# Reshaping a Nanobody Interface, One Mutant at a Time

The target is a putative oxidoreductase from bacteria, possibly one domain of a longer protein.

Target sequence: MSQPLSFVVLGATGGIGSELCRRLAAKGARLTIGGRNESKLAELAAELRAHAYVVDATQGDQVDRLFDEAIRVNGVIHGVAHCVGSLLLKPAHLTSDAEWSATLETNLTSAFFTVRAAARTMMRLGDL

Starting nanobody, numbered sequentially along the chain: EVQLVESGGGLVQAGGSLRLSCVASGITLGNGMMAWYRQPPGNERDWVATISRNTKVYADSVKGRFTVSRDNAKNTLYLQMNSLEPEDTATYYCWDNPNNIWGQGTLVTVSS

Modelled complex:
């Protein structure tokens, strides 16, 4: 088995996120996982022996702290997976401004926060 | 120096009870995720229980018999083990998730 790679996974307790975490761990990766559901996160972290932090990915400071924790524990980040998302299954004419804004926050703004935290972290580490 | 030290293991008859302790030094335990694992003789280390800020989760094999808790004033994680069975025989380890630190283990032997 080659050297362990370090990954950060947001949305780790969802269907796609948890399956990705299991596949990465099976390849020997060191994981820092974040998610909103504390009990599911605790179970996944225990299963995979992953470093875990409860994170609302729509909160930029919480995302930043997750990346800080990943560096503190693992020293390096080789990859990042953003598995945060939700579906709004409503006809457009019945969708409120608030529902639309929440959809954008979950599906778009959270991804920006992940990309921003990853970029800031990689610049500090000199990873080009 | 950060250490986790388990204690409270020993020999007990089936149906009996033991309380394991895991004392942390060099760090202050808070609301961070901590867990108990066990390694039966000749087998892989298996998950037993996890405690985090607002939740406790257990492996199916120990639900209803084992209880995880912690006392932050004593900087200690506990595992209360009741209705012990021979299959519970293992070396028990505590794990501190935030720092990725393991204890050295305490042996529990359950005789029939």
């Amino acid at each position: 088995m080659s050297q362990p790679l370090s990954f950060v996974v947001l949305g780790a307790t969802g269907g796609i996120g948890s399956e990705l975490c299991r596949r990465l761990a099976a390849k020997g990766a060191r994981l820092t996982i974040g998610g909103r559901n504390e009990s599911k996160l605790a179970e996944l972290a225990a299963e995979l022996r992953a470093h875990a932090y409860v994170v609302d990915a729509t909160q930029g400071d919480q995302v930043d702290r997750l990346f800080d924790e990943a560096i503190r524990v693992n020293g390096v980040i080789h990859g990042v997976a953003h598995c945060v998302g939700s579906l709004l299954l409503k006809p457009a004419h019945l969708t409120s401004d608030a529902e639309w804004s929440a959809t954008l926050e979950t599906n778009l703004t959270s991804a920006f926060f992940t990309v921003r935290a990853a970029a800031r972290t990689m610049m500090r580490l000199g990873d080009l | 120096e950060v250490q986790l030290v388990e204690s409270g293991g020993g020999l007990v008859q089936a149906g009996g009870s033991l309380r394991l302790s895991c004392v942390a030094s060099g760090i202050t335990l808070g609301n961070g995720m901590m867990a108990w694992y066990r390694q039966p003789p000749g087998n892989e280390r298996d998950w037993v229980a996890t405690i985090s800020r607002n939740t406790k989760v257990y492996a199916d094999s120990v639900k209803g018999r084992f209880t995880v808790s912690r006392d932050n004033a004593k900087n200690t994680l506990y595992l209360q083990m009741n209705s012990l069975e021979p299959e519970d025989t293992a070396t028990y380890y505590c794990w501190d998730n935030p720092n990725n630190i393991w204890g050295q283990g305490t042996l529990v032997t359950v005789s029939s």

Every structure and every verdict on binding in these notes was computed; none was measured in an experiment.

## M33W with P98K

The first mutant changed two loops of the starting nanobody. In CDR1, Met33 lay against the target's Ala42, Ala45 and Ala52. In CDR3, the backbone of Pro98 hydrogen-bonded to the target's Arg72. The mutations brought in a large aromatic ring and a positive charge.

The mutant came out far behind in the prediction, and the starting design remained the parent. The model did not settle on a pose it could trust, so there were no new contacts to read. Trp33 may have been too bulky for the space Met33 had filled, but the pair cannot be separated.

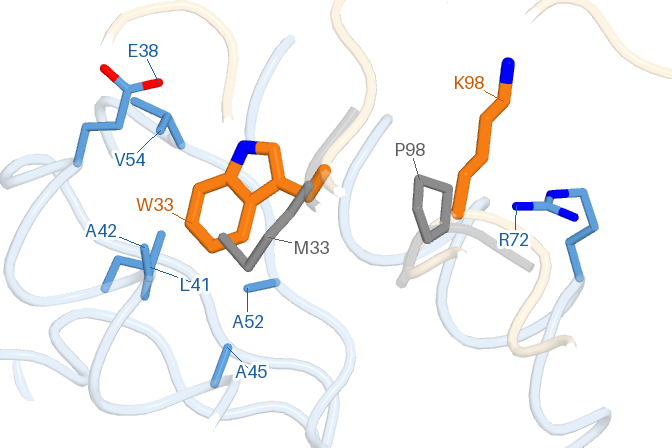
M33W and P98K, with old side chains in gray, new ones in orange and target residues, including Ala42, Ala45, Ala52 and Arg72, in blue. Dashes in these pictures mark polar contacts in a single prediction; the text counts only contacts that most of the models share.

## R53A with T55V

Both mutations fell in CDR2. The backbone of Arg53 hydrogen-bonded to the target's Glu38, while the side chain of Thr55 rested on Glu38 and Ser39.

A large predicted gain followed, and this mutant became the new parent. Ala53 kept the backbone hydrogen bond, which does not depend on the side chain. Val55 still lay against Glu38, though no longer against Ser39. The contact list did not grow, so it does not explain the gain, and the credit belongs to the pair.

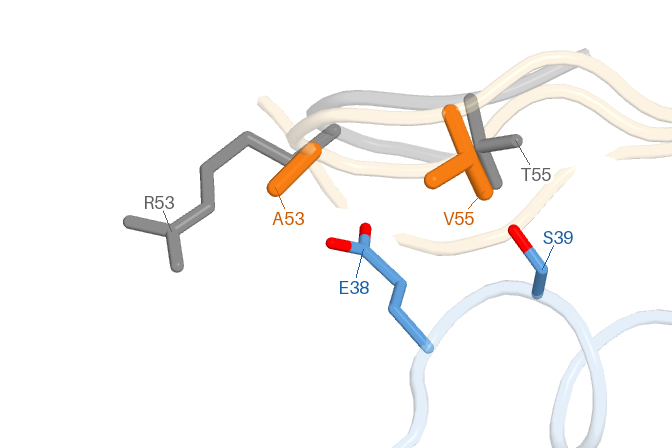
R53A and T55V beside the target's Glu38 and Ser39.

## N54R with P98D

In the parent, Asn54 of CDR2 hydrogen-bonded to the target's Glu38 through both its backbone and its side chain. Pro98 still made its backbone hydrogen bond to the target's Arg72. Each mutation introduced a charge, positive at 54 and negative at 98.

The predicted loss was large, and the parent stayed in place. No reliable pose emerged. On charge alone, each new residue faced an oppositely charged target residue and might have been expected to help, so simple attraction does not account for the result.

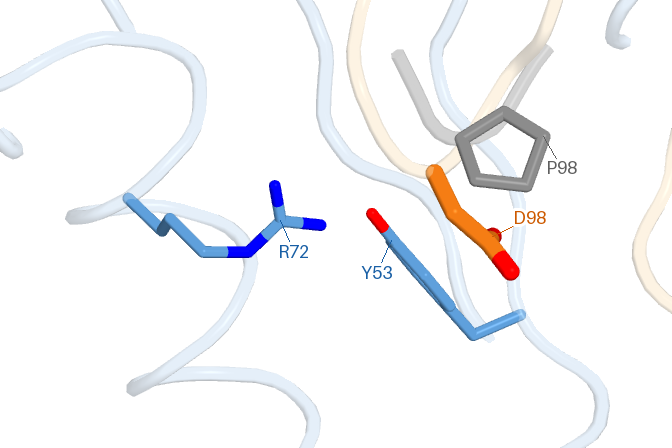
P98D near the target's Tyr53 and Arg72.

## T50G with N54W

Thr50, also in CDR2, only brushed the target's Ala42 and Ala46. Asn54 held Glu38 with its backbone and side-chain hydrogen bonds. This mutant removed the side chain at 50 and put a bulky aromatic one at 54.

The modelled interaction became much weaker, and the parent was kept. Again the prediction gave no dependable placement. Trp54 may simply have been too large beside Glu38, although T50G was never tested apart from it.

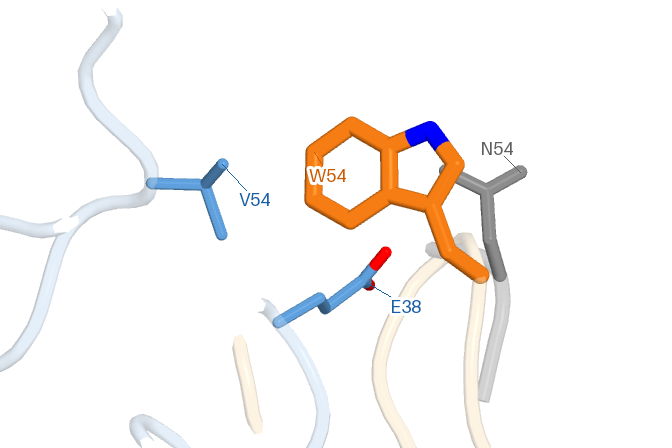
N54W laid onto the parent's pose, near the target's Glu38 and Val54.

## A53E with V55S

Here the parent's Ala53 offered its backbone hydrogen bond to the target's Glu38, and Val55 covered part of the same residue. The mutations made one position acidic and the other small and polar.

This mutant came out behind in the prediction, by a plain margin, and was not carried forward. Glu53 kept the backbone bond but placed a like charge close to Glu38. Ser55 gained backbone and side-chain hydrogen bonds to Glu38, while Asn54 lost its side-chain bond there. One likely factor is that Ser55 gave up the hydrophobic surface of Val55, but the two mutations were not separated.

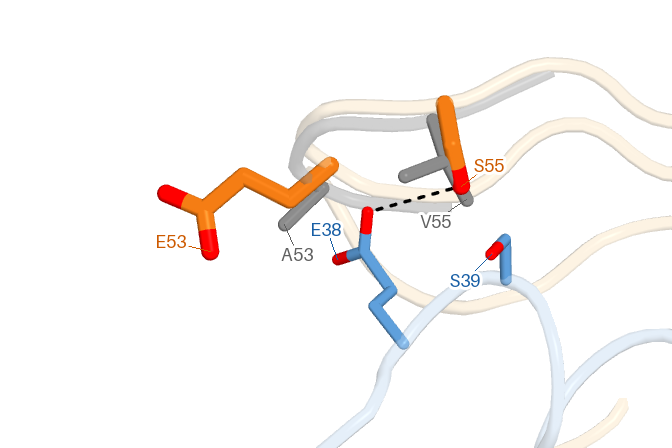
A53E and V55S beside the target's Glu38 and Ser39.

## M33V

This single mutation returned to CDR1, where the parent's Met33 lay against the target's Ala42 and Ala52. Valine is also hydrophobic, but shorter.

The result was a large predicted loss, and the parent did not change. The model found no pose worth trusting. Since nothing else was altered, the loss belongs to M33V; Val33 was probably too short to fill the space.

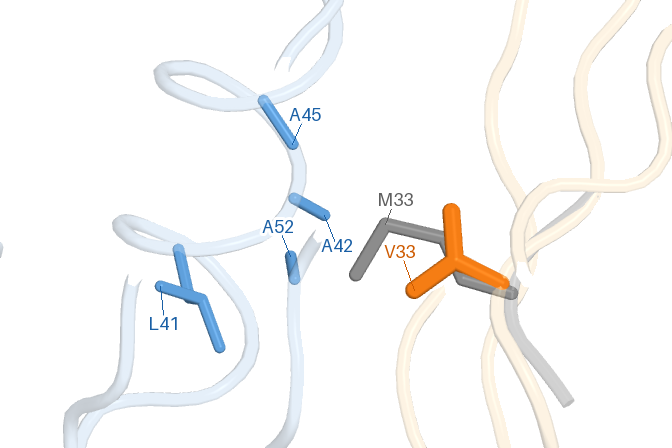
M33V laid onto the parent's pose, near the target's Leu41, Ala42, Ala45 and Ala52.

## M33F with K56Q

The same CDR1 position now received an aromatic ring in place of Met33, which touched Ala42 and Ala52. The second mutation, in CDR2, replaced Lys56, which had no steady contact with the target.

This mutant came out ahead in the prediction, by a plain margin, and became the parent. Phe33 reached Glu38 and Leu41 as well as Ala42 and Ala52. Gln56, like Lys56, touched nothing steadily. The wider hydrophobic cover from Phe33 is the likelier source of the gain, though K56Q was never tested alone.

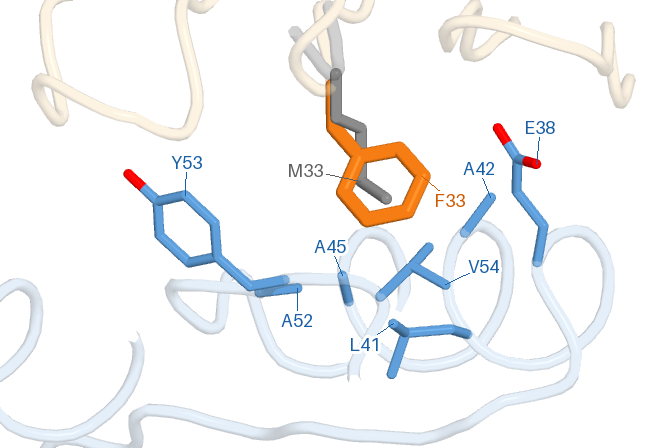
M33F among target residues including Glu38, Leu41, Ala42 and Ala52.

## N54G with W95F

Asn54 held the target's Glu38 through backbone and side-chain hydrogen bonds and also lay against it. In CDR3, Trp95 covered the target's Arg49. The mutations removed one side chain and trimmed the other to a smaller aromatic ring.

The prediction fell sharply, leaving the parent unchanged. No confident arrangement was found. Phe95 would probably have covered less of Arg49 than Trp95 did, but N54G may have contributed just as much.

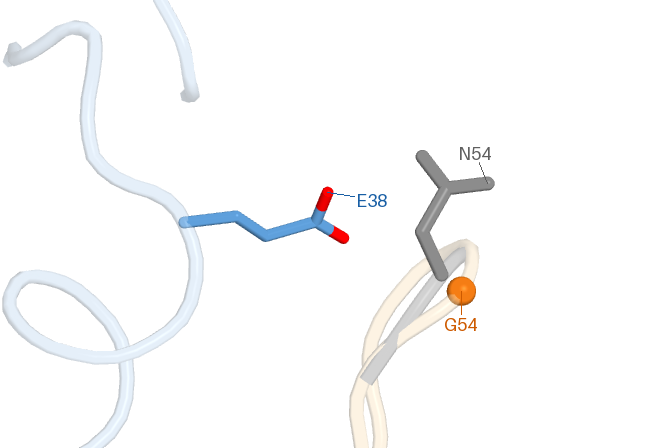
N54G laid onto the parent's pose, near the target's Glu38.

## P98D alone

P98D had appeared earlier beside N54R; this mutant tested it by itself. In the current parent, the backbone of Pro98 hydrogen-bonded to both His51 and Arg72 of the target.

On its own, the mutation still brought a large predicted loss, and the parent stood. Asp98 kept the backbone bond to Arg72 but lost the one to His51. Elsewhere, Phe33 left Glu38 for Val54, Thr50 and Val57 lost contacts, and Asn100 gained contacts with His51 and Val73. These modest shifts do not clearly explain so large a drop.

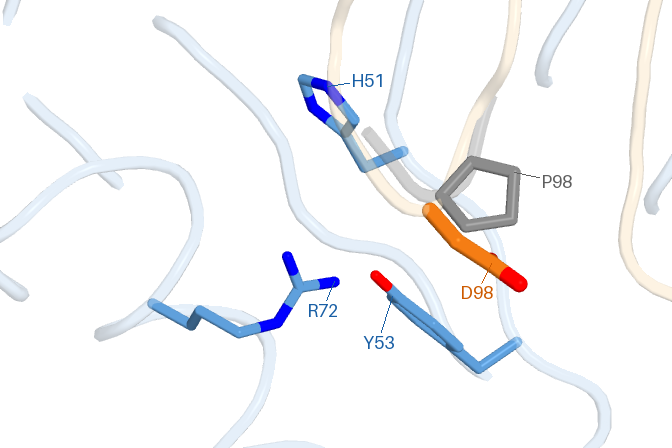
P98D near the target's His51, Tyr53 and Arg72.

## N54D with V55Y

These neighboring CDR2 residues both met the target's Glu38: Asn54 through hydrogen bonds and side-chain contact, Val55 through its hydrophobic side chain. The mutations made position 54 acidic and position 55 large and aromatic.

The mutant ended far behind the parent in the prediction and was dropped. It, too, lacked a trustworthy pose. Repulsion between Asp54 and Glu38 is a reasonable suspicion, but the added bulk of Tyr55 cannot be excluded.

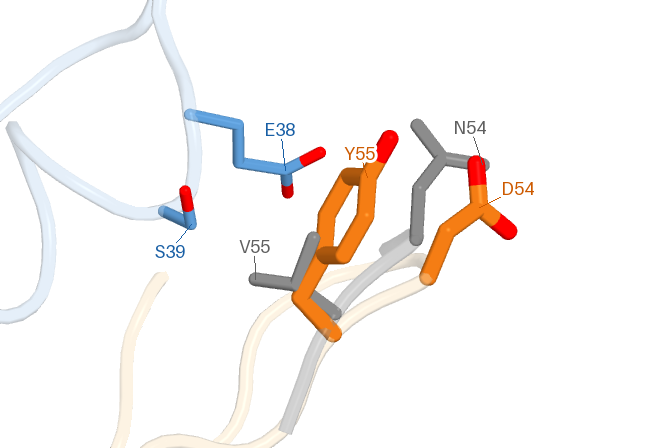
N54D and V55Y beside the target's Glu38 and Ser39.

## F33I with V57Q

Phe33 covered the target's Glu38, Leu41, Ala42 and Ala52, while Val57 in CDR2 lay against Ser39 and Glu43. One mutation exchanged the ring for a branched aliphatic side chain; the other made position 57 polar.

The prediction hardly moved, so the parent was retained. Ile33 touched only Ala42, but Gln57 formed side-chain hydrogen bonds to both the backbone and the side chain of Ser39. Val55 and Trp95 also picked up contacts. These gains may have offset the smaller reach of Ile33.

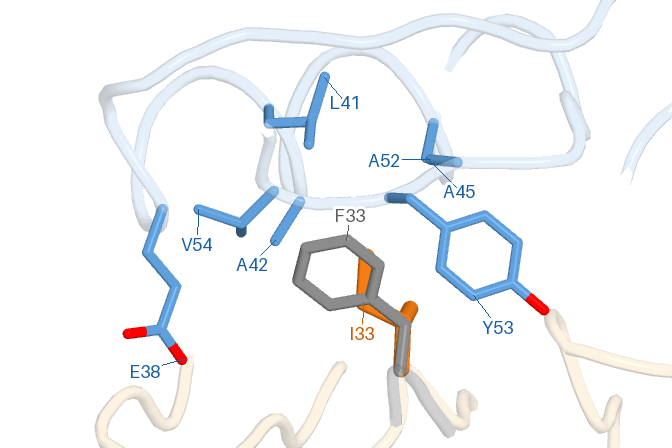
F33I among target residues including Glu38, Leu41, Ala42 and Ala52.

## V55S with N100S

Val55 lay against the target's Glu38, whereas Asn100 in CDR3 had no steady contact. Both positions became serine.

A large predicted loss resulted, and the parent remained. Ser55 hydrogen-bonded to Glu38 and touched Ser39, but Asn54 lost its side-chain contacts with Glu38. Ser100 only grazed His51 and Val73. As in the earlier mutant with V55S, a polar side chain replaced Val55's hydrophobic surface, which may have mattered, though both tests included a second mutation.

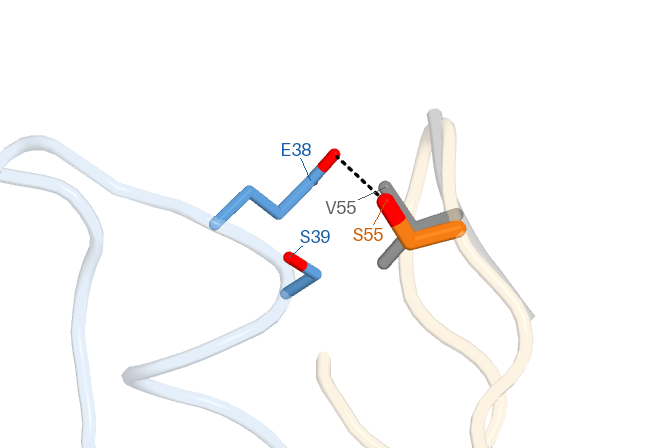
V55S beside the target's Glu38 and Ser39.

## A53E alone

A53E now stood without V55S. Ala53 contributed a backbone hydrogen bond to the target's Glu38, and the mutation added an acidic side chain.

The modelled interaction was essentially unchanged, and the parent was kept. Glu53 made the same backbone bond. The added charge was evidently tolerated in this context, which makes it a less convincing explanation for the earlier loss with V55S.

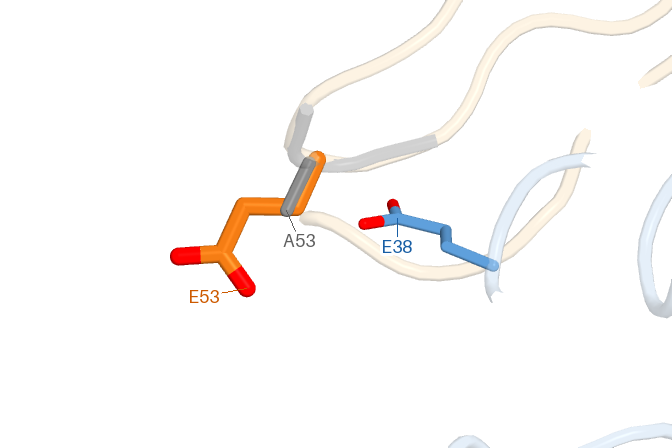
A53E near the target's Glu38.

## S52G

Ser52 in CDR2 hydrogen-bonded to the target's Glu38 and lay against it. The mutation to glycine removed that side chain.

The mutant came out plainly ahead in the prediction and became the parent. Yet Gly52 scarcely met Glu38, and Asn54 lost its side-chain bond and contact there. The one listed gain was Val55 reaching Ser39. The contacts do not explain the improvement, but because S52G was made alone, the predicted gain is its own.

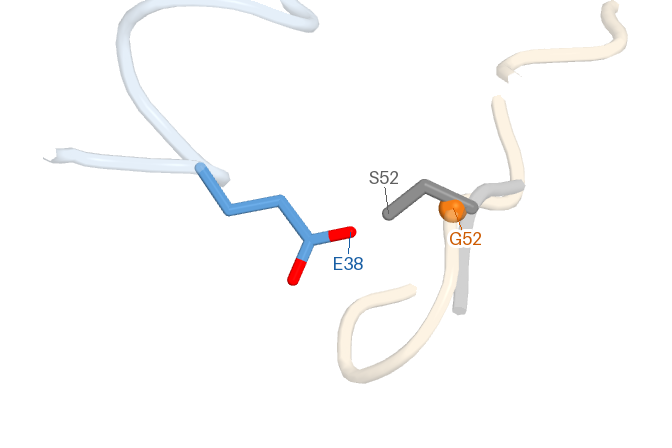
S52G near the target's Glu38.

## A53E on the S52G parent

The same mutation was tried again, now with Gly52 next door. Ala53 still gave its backbone hydrogen bond to the target's Glu38.

Once more there was no meaningful predicted change, and the parent held. Glu53 preserved the backbone bond, so the new neighbor did not alter the tolerance seen before.

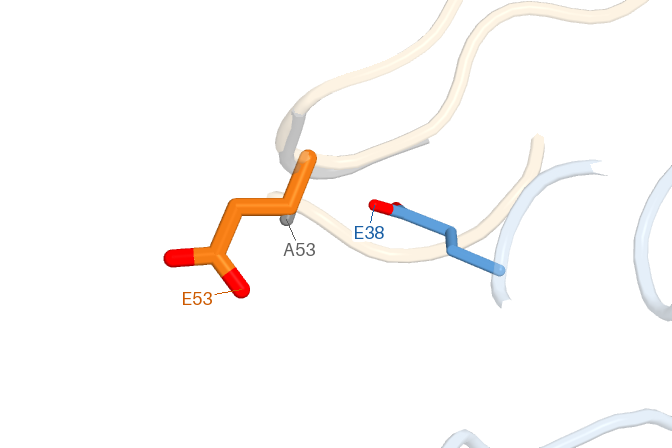
A53E near the target's Glu38 in the S52G parent.

## A53K with P98S

Ala53 kept its backbone bond to the target's Glu38, and the backbone of Pro98 reached His51 and Arg72. The mutations placed a positive charge at 53 and a small polar side chain at 98.

Parent and mutant were about level in the prediction, so the parent stayed. Lys53 retained the bond to Glu38. Ser98 kept Arg72 but lost His51, while Asn97 gained a hydrogen bond to His51 that may have compensated. Asp98 had lost the same His51 bond, so that loss alone is a poor explanation for its large drop.

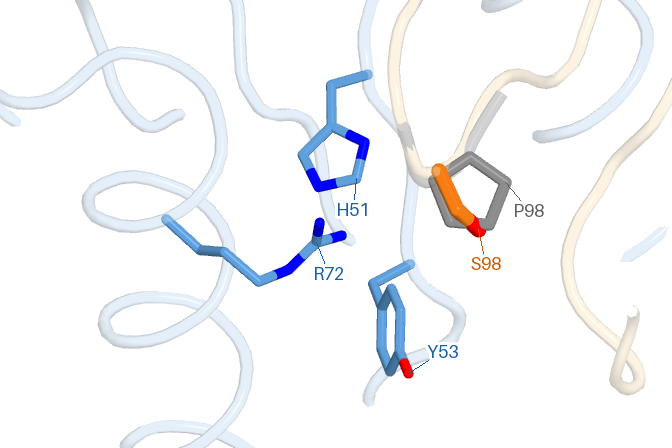
P98S near the target's His51, Tyr53 and Arg72.

## V57E with N97R

Val57 lay against the target's Ser39 and Glu43. In CDR3, the side chain of Asn97 hydrogen-bonded to the backbone of Ala50 and Ala52 and rested on His51. The mutations introduced an acidic residue and a long basic one.

The predicted loss was large, and the parent was kept. No credible pose was returned. Glu57 may have been repelled by Glu43, but replacing Asn97 also put its hydrogen bonds at risk, and the two effects were not separated.

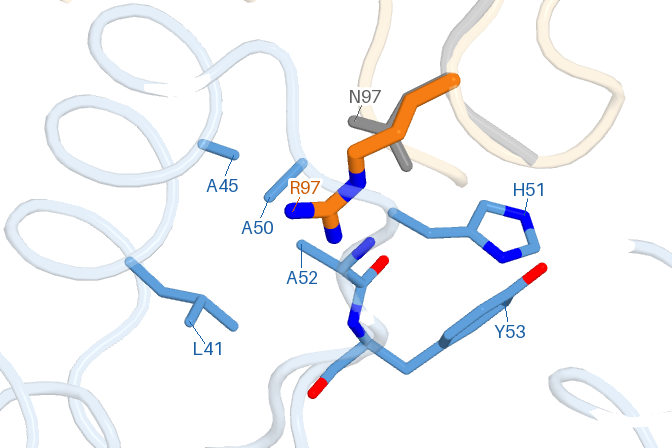
N97R laid onto the parent's pose, near target residues including Ala50, His51 and Ala52.

## The final design

The overall best was the S52G mutant, which also carried R53A, T55V, M33F and K56Q. It was predicted to be far ahead of the starting nanobody, with a confident modelled interface.

Final nanobody: EVQLVESGGGLVQAGGSLRLSCVASGITLGNGFMAWYRQPPGNERDWVATIGANVQVYADSVKGRFTVSRDNAKNTLYLQMNSLEPEDTATYYCWDNPNNIWGQGTLVTVSS

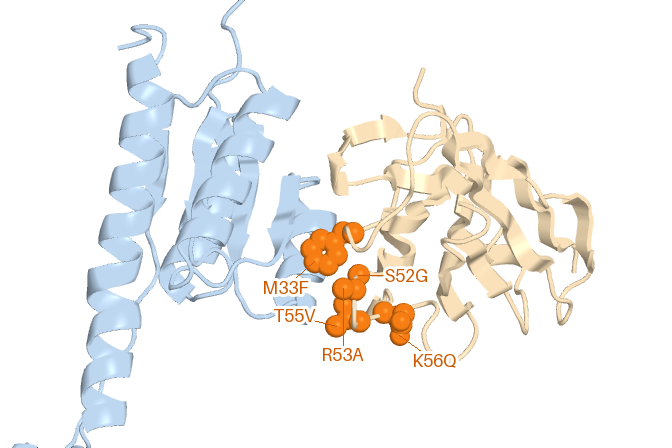
The whole final complex, with the target in pale blue, the binder in pale orange and the side chains that differ from the start as orange spheres.

## What this target wants from a binder

The predictions favor a well-sized hydrophobic residue at binder position 33, facing the target's Leu41, Ala42 and Ala52. Phe33 served best, Ile33 was tolerated alongside V57Q, and Val33 failed alone. Trp33 failed only in company with P98K.

Along CDR2, they favor a compact hydrophobic residue at 55, against Glu38 and Ser39, although every test there was paired. Position 53 is permissive: its backbone meets Glu38, and Ala, Glu and Lys performed similarly on the later parents. Glycine is favored at 52. Asn54 is best kept, since every mutant that replaced it fell far behind, but always with a partner mutation. Position 57 accepted Gln beside F33I; an acidic residue near Glu43 looks risky.

In CDR3, position 98 is best left uncharged. Asp98 failed alone, while Ser98 was tolerated beside A53K. Trp95 against Arg49 and Asn97 against the Ala50 to Ala52 stretch are sensible to keep, though each was tested only in a pair. Asn99, whose side chain hydrogen-bonds to Arg72, was never varied. Nor were the framework residues Tyr37, Arg45, Trp47 and Trp102, which meet Ala46 and Arg49, so their importance is inferred from contacts alone.